A glycine with no side chain to shield its backbone sat in a loop just past a pair of helical leucines, open to whatever a binder might lay against it. It belonged to the target, a bacterial acetyltransferase-like enzyme of the isoleucine patch superfamily, and the binder was a nanobody.

Target sequence: MRTPLPVDDLPVGCGISAAEFAALTCYCNASDNGPDDERRARLLGFGNGVKVAPGAIIRIGDNEIGENSFIGLYAYLNGDVRIGRNVLIGPHCSLLAGNHRFDPATQAFTRRDLARPITVGDGTWLGSGCTVTNGVAVGRCNLICANAVITRDTPDYAIMAGTPARQIGRIDPETGDYIWFDRKTEESR

Starting nanobody: EVQLVESGGGLVQPGGSLRLSCAASGVTASSTVMGWFRQAPGKGREFVATHRRTRRKSRTNYADSVKGRFTISRDNAGNSVYLQMNSLRAEDTAVYYCLFLVQIDDDTGGQRLYWGQGTQVTVSS

A model of the two together, with the target as the first chain:
């Protein structure tokens, strides 16, 4: 049974009480793949096998998350983000289906502009800290290496890396082997 | 102030039916999710059913234990959600809680979860 946190006990200047801070610390340290992550997904109205790790932020309610997909710690899904089935979203990924357009009349970016959906194909793994920008379609069964920034659509079975990301290999759908496009780079660095 | 009030619980025989209702007051923004969880004595609160609505489509999800027997629906004009429970079994005995996930900021997409106080369902001969 959880005790409600009284508003009057909030510390001045921080916005949360000592008890809330301790509870949040415990919450964020809890198991990423346990029943709480499944419960969190159900509270957000997602379907069978979906898990949402602590600290993940899912904003603007057009999001879709397919069965058995995992949304990692502190992932940020903003806008119309459509996640397929069996997708792994690593911790701290940002999927940003939003847009701002420079307005020369005001010399500033608009507060809102035309946004296009982000899609992530079935079976894809986004490594830790990846960014996907507005309107990008990430293909099926991609390996998106850690800290990659995906600014353009990717083909199915791609291995993507870098900022901005480029394809550095592919996954053989029959064998599961990784096939690297530029293997000399790894040895000669 | 948002308040959720469940009704429609009670005592029913195995194989019987009940219809739960949950009415929200103080909600001025759209609700992305409306749903039902339940808690049997000595157990944790478990998922029963949700209705998730976006601007594009809606979807319902059910716990495996209730599929085919329970139907969730929501009022198009109001802020109410319903749970039609058919072919009730002893293991359905629990306190049933409704929940609403309300979008509170259209620009940032901020959302807030509200719970009802619960309504008792008892399935017994």
């Amino acid at each position: 049974m959880r005790t409600p946190l009284p508003v009057d006990d909030l510390p001045v200047g921080c916005g949360i009480s000592a008890a809330e801070f301790a509870a949040l610390t415990c919450y964020c340290n809890a198991s990423d793949n346990g029943p709480d992550d499944e419960r969190r997904a159900r509270l957000l109205g997602f379907g069978n096998g979906v898990k949402v790790a602590p600290g993940a932020i899912i904003r603007i309610g057009d999001n879709e998350i397919g069965e058995n997909s995992f949304i990692g710690l502190y992932a940020y899904l903003n806008g119309d983000v459509r996640i397929g089935r069996n997708v792994l979203i690593g911790p701290h990924c940002s999927l940003l289906a939003g847009n701002h357009r420079f307005d020369p009349a005001t010399q500033a970016f608009t507060r809102r502009d035309l946004a296009r959906p982000i899609t992530v194909g079935d079976g894809t793994w986004l490594g830790s800290g990846c960014t996907v920008t507005n309107g990008v379609a990430v293909g099926r069964c991609n390996l998106i290496c850690a800290n990659a920034v995906i600014t353009r659509d990717t083909p199915d079975y791609a291995i993507m890396a870098g900022t901005p990301a480029r394809q550095i290999g592919r996954i053989d759908p029959e064998t599961g082997d990784y096939i690297w496009f530029d293997r000399k780079t790894e040895e000669s660095r | 102030e948002v308040q959720l009030v469940e009704s429609g619980g009670g005592l029913v025989q195995p194989g019987g039916s009940l219809r739960l209702s949950c009415a929200a007051s103080g909600v001025t923004a759209s609700s992305t999710v409306m749903g039902w969880f339940r808690q049997a004595p000595g157990k944790g609160r478990e998922f029963v059913a949700t209705h998730r609505r976006t601007r594009r489509k809606s979807r319902t999800n059910y716990a495996d234990s209730v599929k085919g027997r329970f139907t969730i629906s929501r009022d198009n004009a109001g802020n109410s959600v319903y749970l039609q429970m058919n072919s009730l079994r002893a293991e359905d005995t629990a306190v049933y809680y409704c929940l609403f996930l309300v979008q509170i900021d259209d620009d940032t997409g901020g959302q807030r979860l509200y719970w009802g106080q619960g309504t008792q369902v008892t399935v017994s001969s």

That glycine, target G45, began in contact with nanobody V33, T50, R52 and N61 (numbering is sequential along each chain, with no antibody scheme). Each trial added mutations to the template, the best design so far. All structures and all gains or losses in binding were computed, and none was checked by experiment.

Trial 1 combined V33I in CDR1 with L99Y, L101D and T108L in CDR3, and ranked worse. Y99 gained a hydrogen bond to the backbone of target L43, but D101 lost the packing on target L44, and L108 lost threonine's hydrogen bonding to target R59. The pose shifted too, and no single mutation could be blamed.

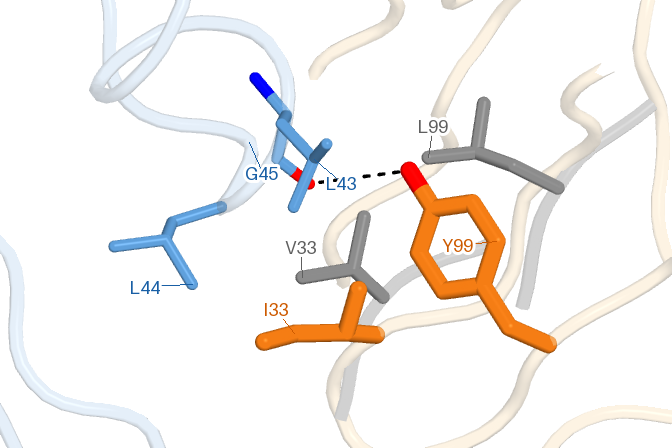
V33I and L99Y beside target L43, L44 and G45, with old side chains in gray, new ones in orange and target residues in blue. Dashes in these pictures mark polar contacts in a single prediction; the text counts only contacts that most of the models share.

With D107E and T108Q in CDR3, trial 2 gave far weaker predicted binding. In the template, D107 formed a salt bridge with target R112 and T108 hydrogen-bonded to target R59. The longer replacements may have fitted poorly, but the variant could not be placed reliably.

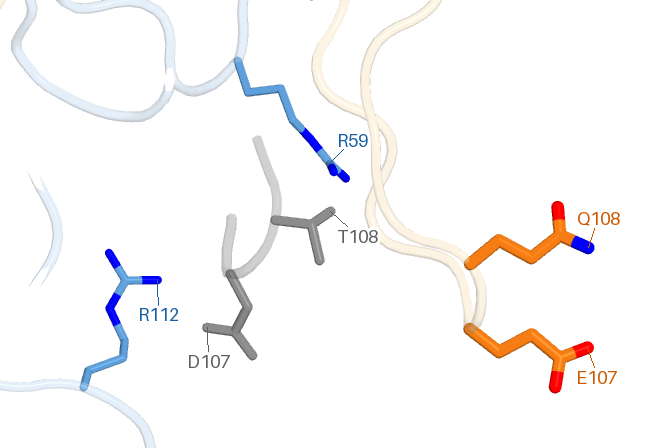
T108Q and D107E laid onto the template's pose, near target R59 and R112.

Trial 3, T108N and G109M in CDR3, was far inferior by the score. G109 had made a backbone-to-backbone hydrogen bond with target I60, next to T108's hold on target R59. No trustworthy pose emerged to show what became of either.

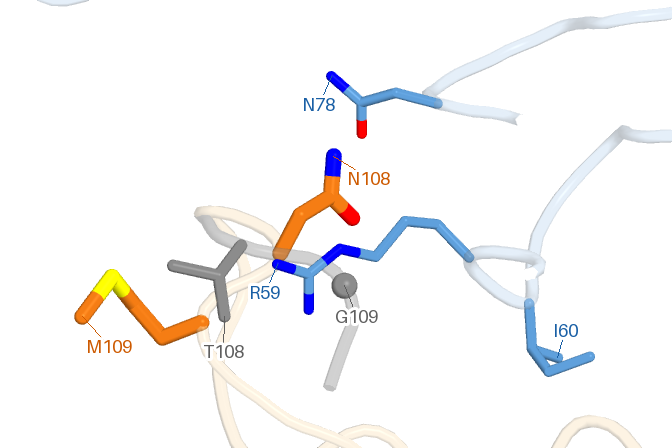
T108N and G109M with target R59, I60 and N78.

Trial 4 brought V33I in CDR1 together with D106R, D107S and G110K in CDR3, and ranked far worse. The mutations removed the acidic partner of target R112 and added positive charge near target R112 and R59. Repulsion was plausible, though the binding mode was too uncertain to tell.

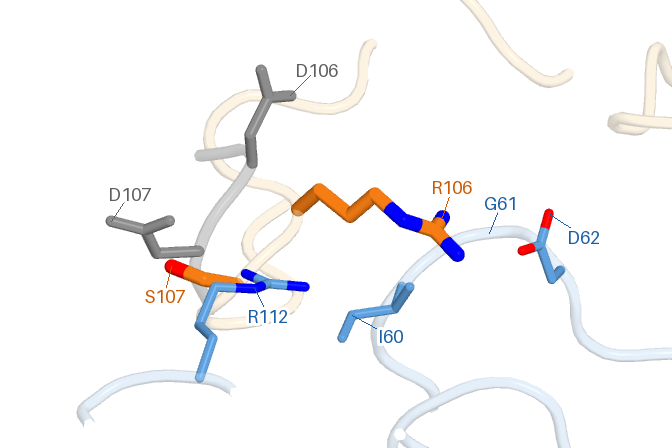
D106R and D107S laid onto the template's pose, with target I60, G61, D62 and R112.

T54N in CDR2 and L113F in CDR3 weakened predicted binding in trial 5. N54 rested on target D62 as threonine had, while F113 packed against target L43, which leucine had only grazed. Nanobody R52 and R56 even gained hydrogen bonds, so the contacts did not explain the loss.

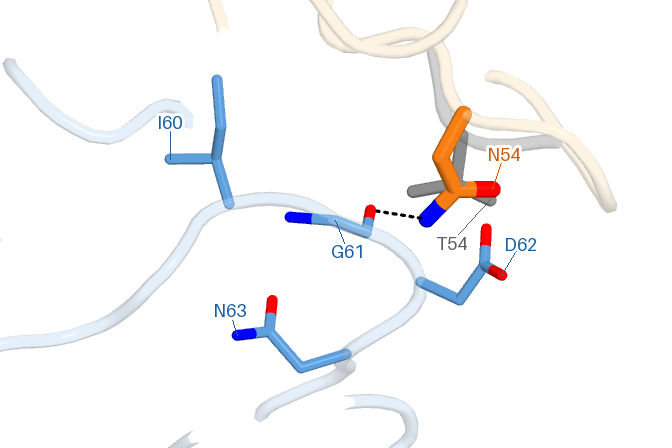
T54N beside the target loop from I60 to N63.

Trial 6 paired T54L in CDR2 with D106Q in CDR3 and ranked far worse. Position 54 moved from target D62 to E64, and Q106 lost a faint contact with target R112. In the shifted pose, nanobody V33, F47 and R52 let go of target G45, R42 and N63 respectively, which may have outweighed new polar contacts from nanobody T50 and R55.

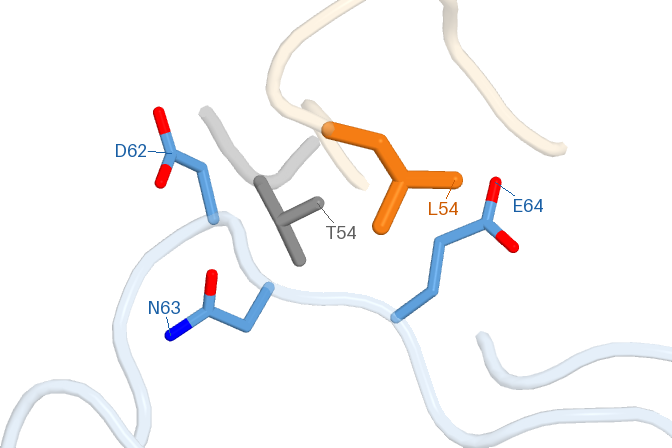
T54L near target D62, N63 and E64, with the old binder laid onto the new pose.

Trial 7 paired T32I in CDR1 with L99Y in CDR3 and ranked better. I32 settled against target G61, which threonine had scarcely reached. Y99 turned a glancing contact with target L43 into packing and a hydrogen bond to its backbone, a double role suited to a ring tipped with a hydroxyl. Nanobody L101 lost its packing on target L44. Either mutation could have driven the gain, and both entered the template.

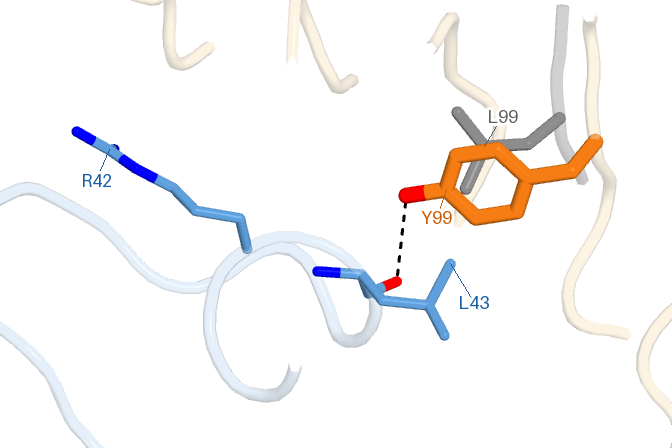
L99Y beside target R42 and L43.

In trial 8, R52N in CDR2 and T108D in CDR3 proved inferior by the score. The long R52 had lain across target G45 and F46 and hydrogen-bonded to the backbone of target L44 and N63, whereas the shorter asparagine reached only G45. D108 also gave up the hydrogen bond to target R59.

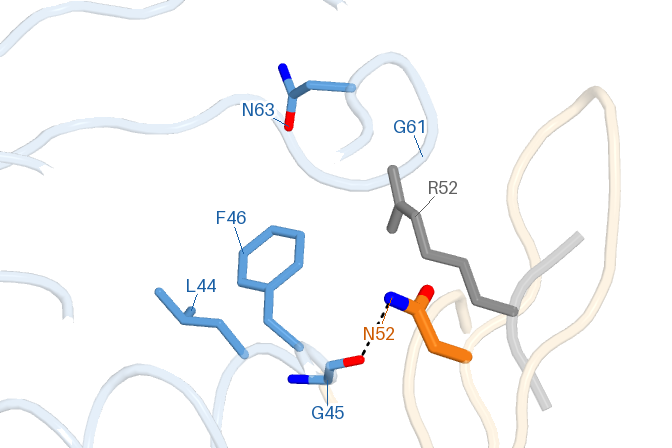
R52N with target L44, G45, F46, G61 and N63.

Trial 9 repeated R52N, now with T108Q, and predicted binding was far weaker. N52 was again confined to target G45, and Q108 made no lasting contact. Only position 108 differed from trial 8, suggesting that glutamine was tolerated there less well than aspartate, perhaps because of the nearby target arginines.

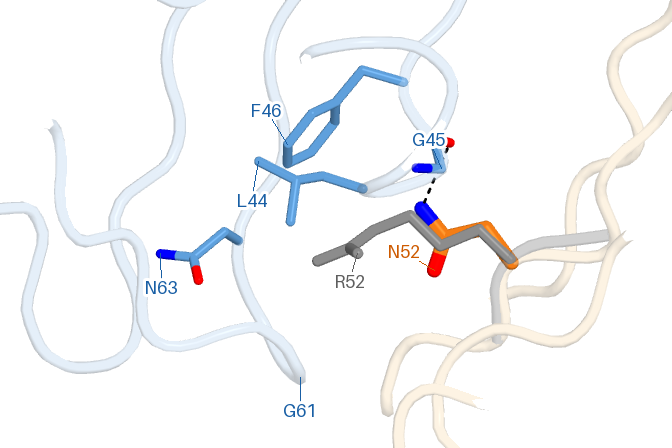
R52N amid target L44 to F46, G61 and N63.

R56F in CDR2 and Y99G in CDR3 ranked far worse in trial 10. Phenylalanine could not replace R56's salt bridges with target E64 and D80, and glycine removed the ring that had lain on target L43. Either loss could have mattered, and the variant had no dependable pose.

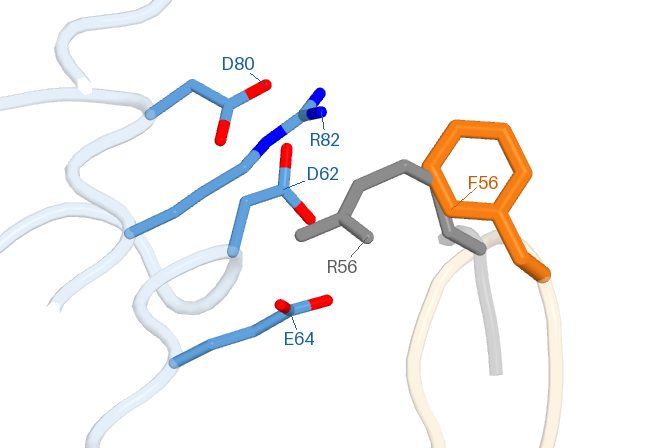
R56F laid onto the template's pose, near target D62, E64, D80 and R82.

Trial 11 introduced T54V in CDR2 and G109Y in CDR3, and predicted binding grew stronger. Where glycine had only brushed the surface, Y109 spread over target R59, I60, G61 and G79. The pose shifted: V54 traded target D62 for E64, nanobody R55 gained hydrogen bonds to target D62 and N63, and nanobody R56 left target D80 and R82. A flat ring probably suited that glycine-rich patch, though its effect was not isolated. Both mutations were kept.

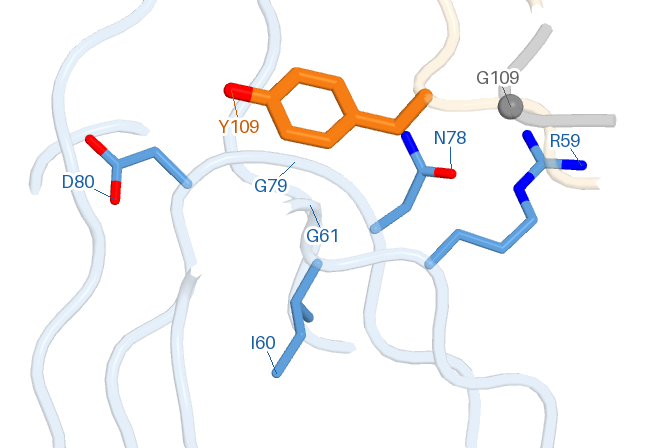
G109Y with target R59 to G61 and N78 to D80.

Trial 12, S30K in CDR1 and Q111N in CDR3, ranked worse. K30, like serine, found no stable partner, and the shorter N111 lost glutamine's packing on target R59. Nanobody R52 also lost its hydrogen bond to the backbone of target L44, which may have added to the cost.

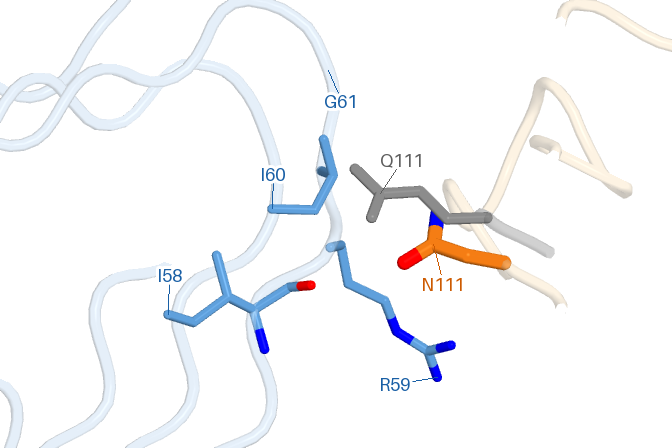
Q111N beside target I58, R59, I60 and G61.

R55Q in CDR2 and T108I in CDR3 made trial 13 inferior by the score. I108 preserved the hydrogen bonds from its backbone to target R59 and N78. Q55 kept its hydrogen bonds too and escaped the like charge of target R82, but no longer packed against target D62. These modest changes left the cause unclear.

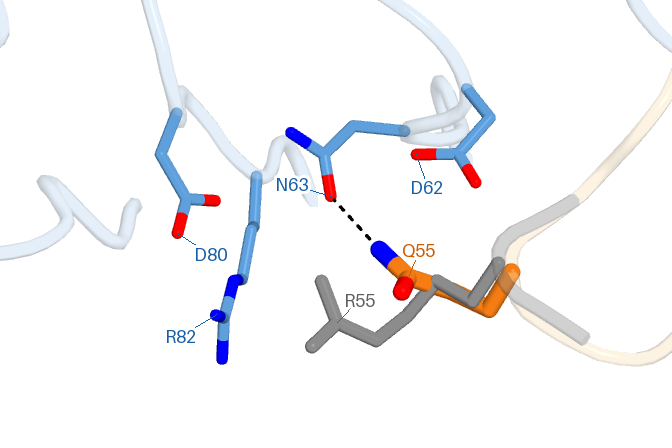
R55Q with target D62, N63, D80 and R82.

Trial 14 combined S30K and S31V in CDR1 with V102I and Q111N in CDR3, and was superior by the score. This time K30 formed a salt bridge with target D62, and N111 exchanged packing on target R59 for a hydrogen bond to the backbone of target I58. Only S31V and V102I separated this variant from trial 12, yet neither position held the target before or after. One or both may have helped by shaping the loops. All four mutations joined the template.

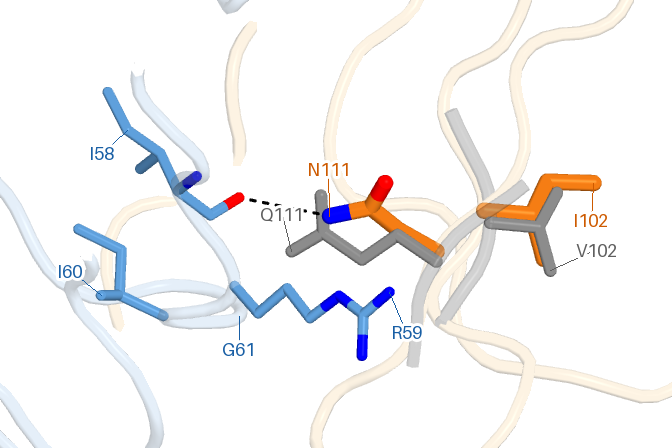
Q111N and V102I with target I58 to G61.

In trial 15, R59N in the nanobody's CDR2 and L101D in CDR3 ranked far worse. N59 swapped a salt bridge with target E64 for a hydrogen bond to the backbone of target G45, and D101 lost a light touch on target L44. The pose shifted, as in trial 1, which also carried L101D, hinting that a charge fitted poorly near the target's leucines. Neither mutation was kept.

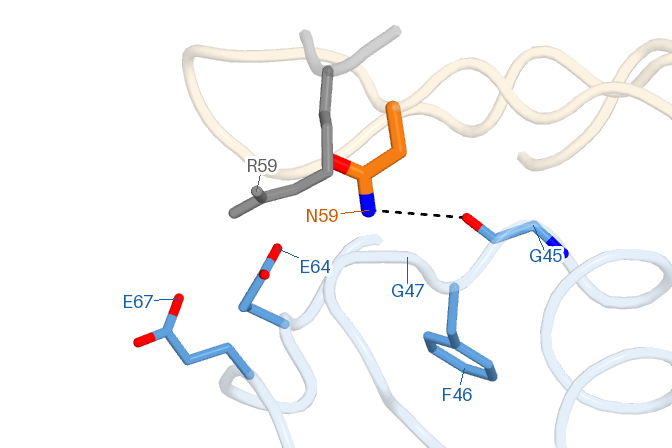
Nanobody R59N with target G45, F46, G47, E64 and E67.

The best design came from trial 14. It carried S30K, S31V, T32I, T54V, L99Y, V102I, G109Y and Q111N, ranked far better than the start, and had a confidently predicted interface.

Final nanobody: EVQLVESGGGLVQPGGSLRLSCAASGVTAKVIVMGWFRQAPGKGREFVATHRRVRRKSRTNYADSVKGRFTISRDNAGNSVYLQMNSLRAEDTAVYYCYFLIQIDDDTYGNRLYWGQGTQVTVSS

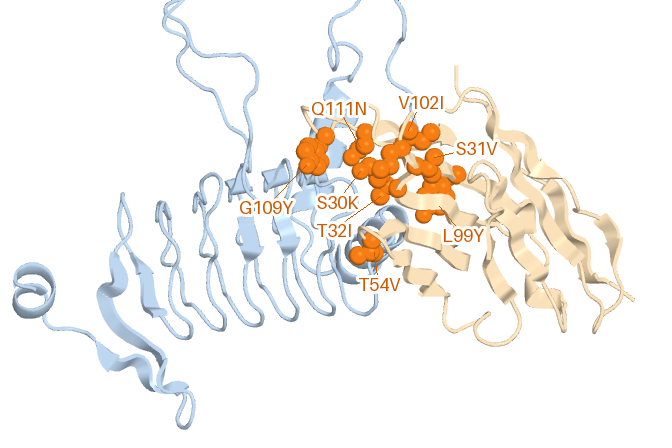
The final complex, with the target in pale blue, the nanobody in pale orange and side chains that differ from the start as orange spheres.

Overall, the predictions favored hydrophobic and aromatic cover for target L43, supplied by nanobody F37, Y99, L113 and W115. Around target G45, they favored compact residues at nanobody positions 33 and 50, with a long arginine at 52 to reach exposed backbone. Target G61 was covered by nanobody I32 and the broad ring of Y109, while the acidic target D62, E64 and D80 were met by positive charges at nanobody positions 30, 53, 55 and 59.

Mutations always came in groups, so the warnings were tentative. The predictions went against shortening nanobody R52, placing aspartate at 101, making CDR3 more positive beside the target's arginines, and every replacement tried for T108. They favored designs that added packing and complementary charge while keeping hydrogen bonds to the target's backbone.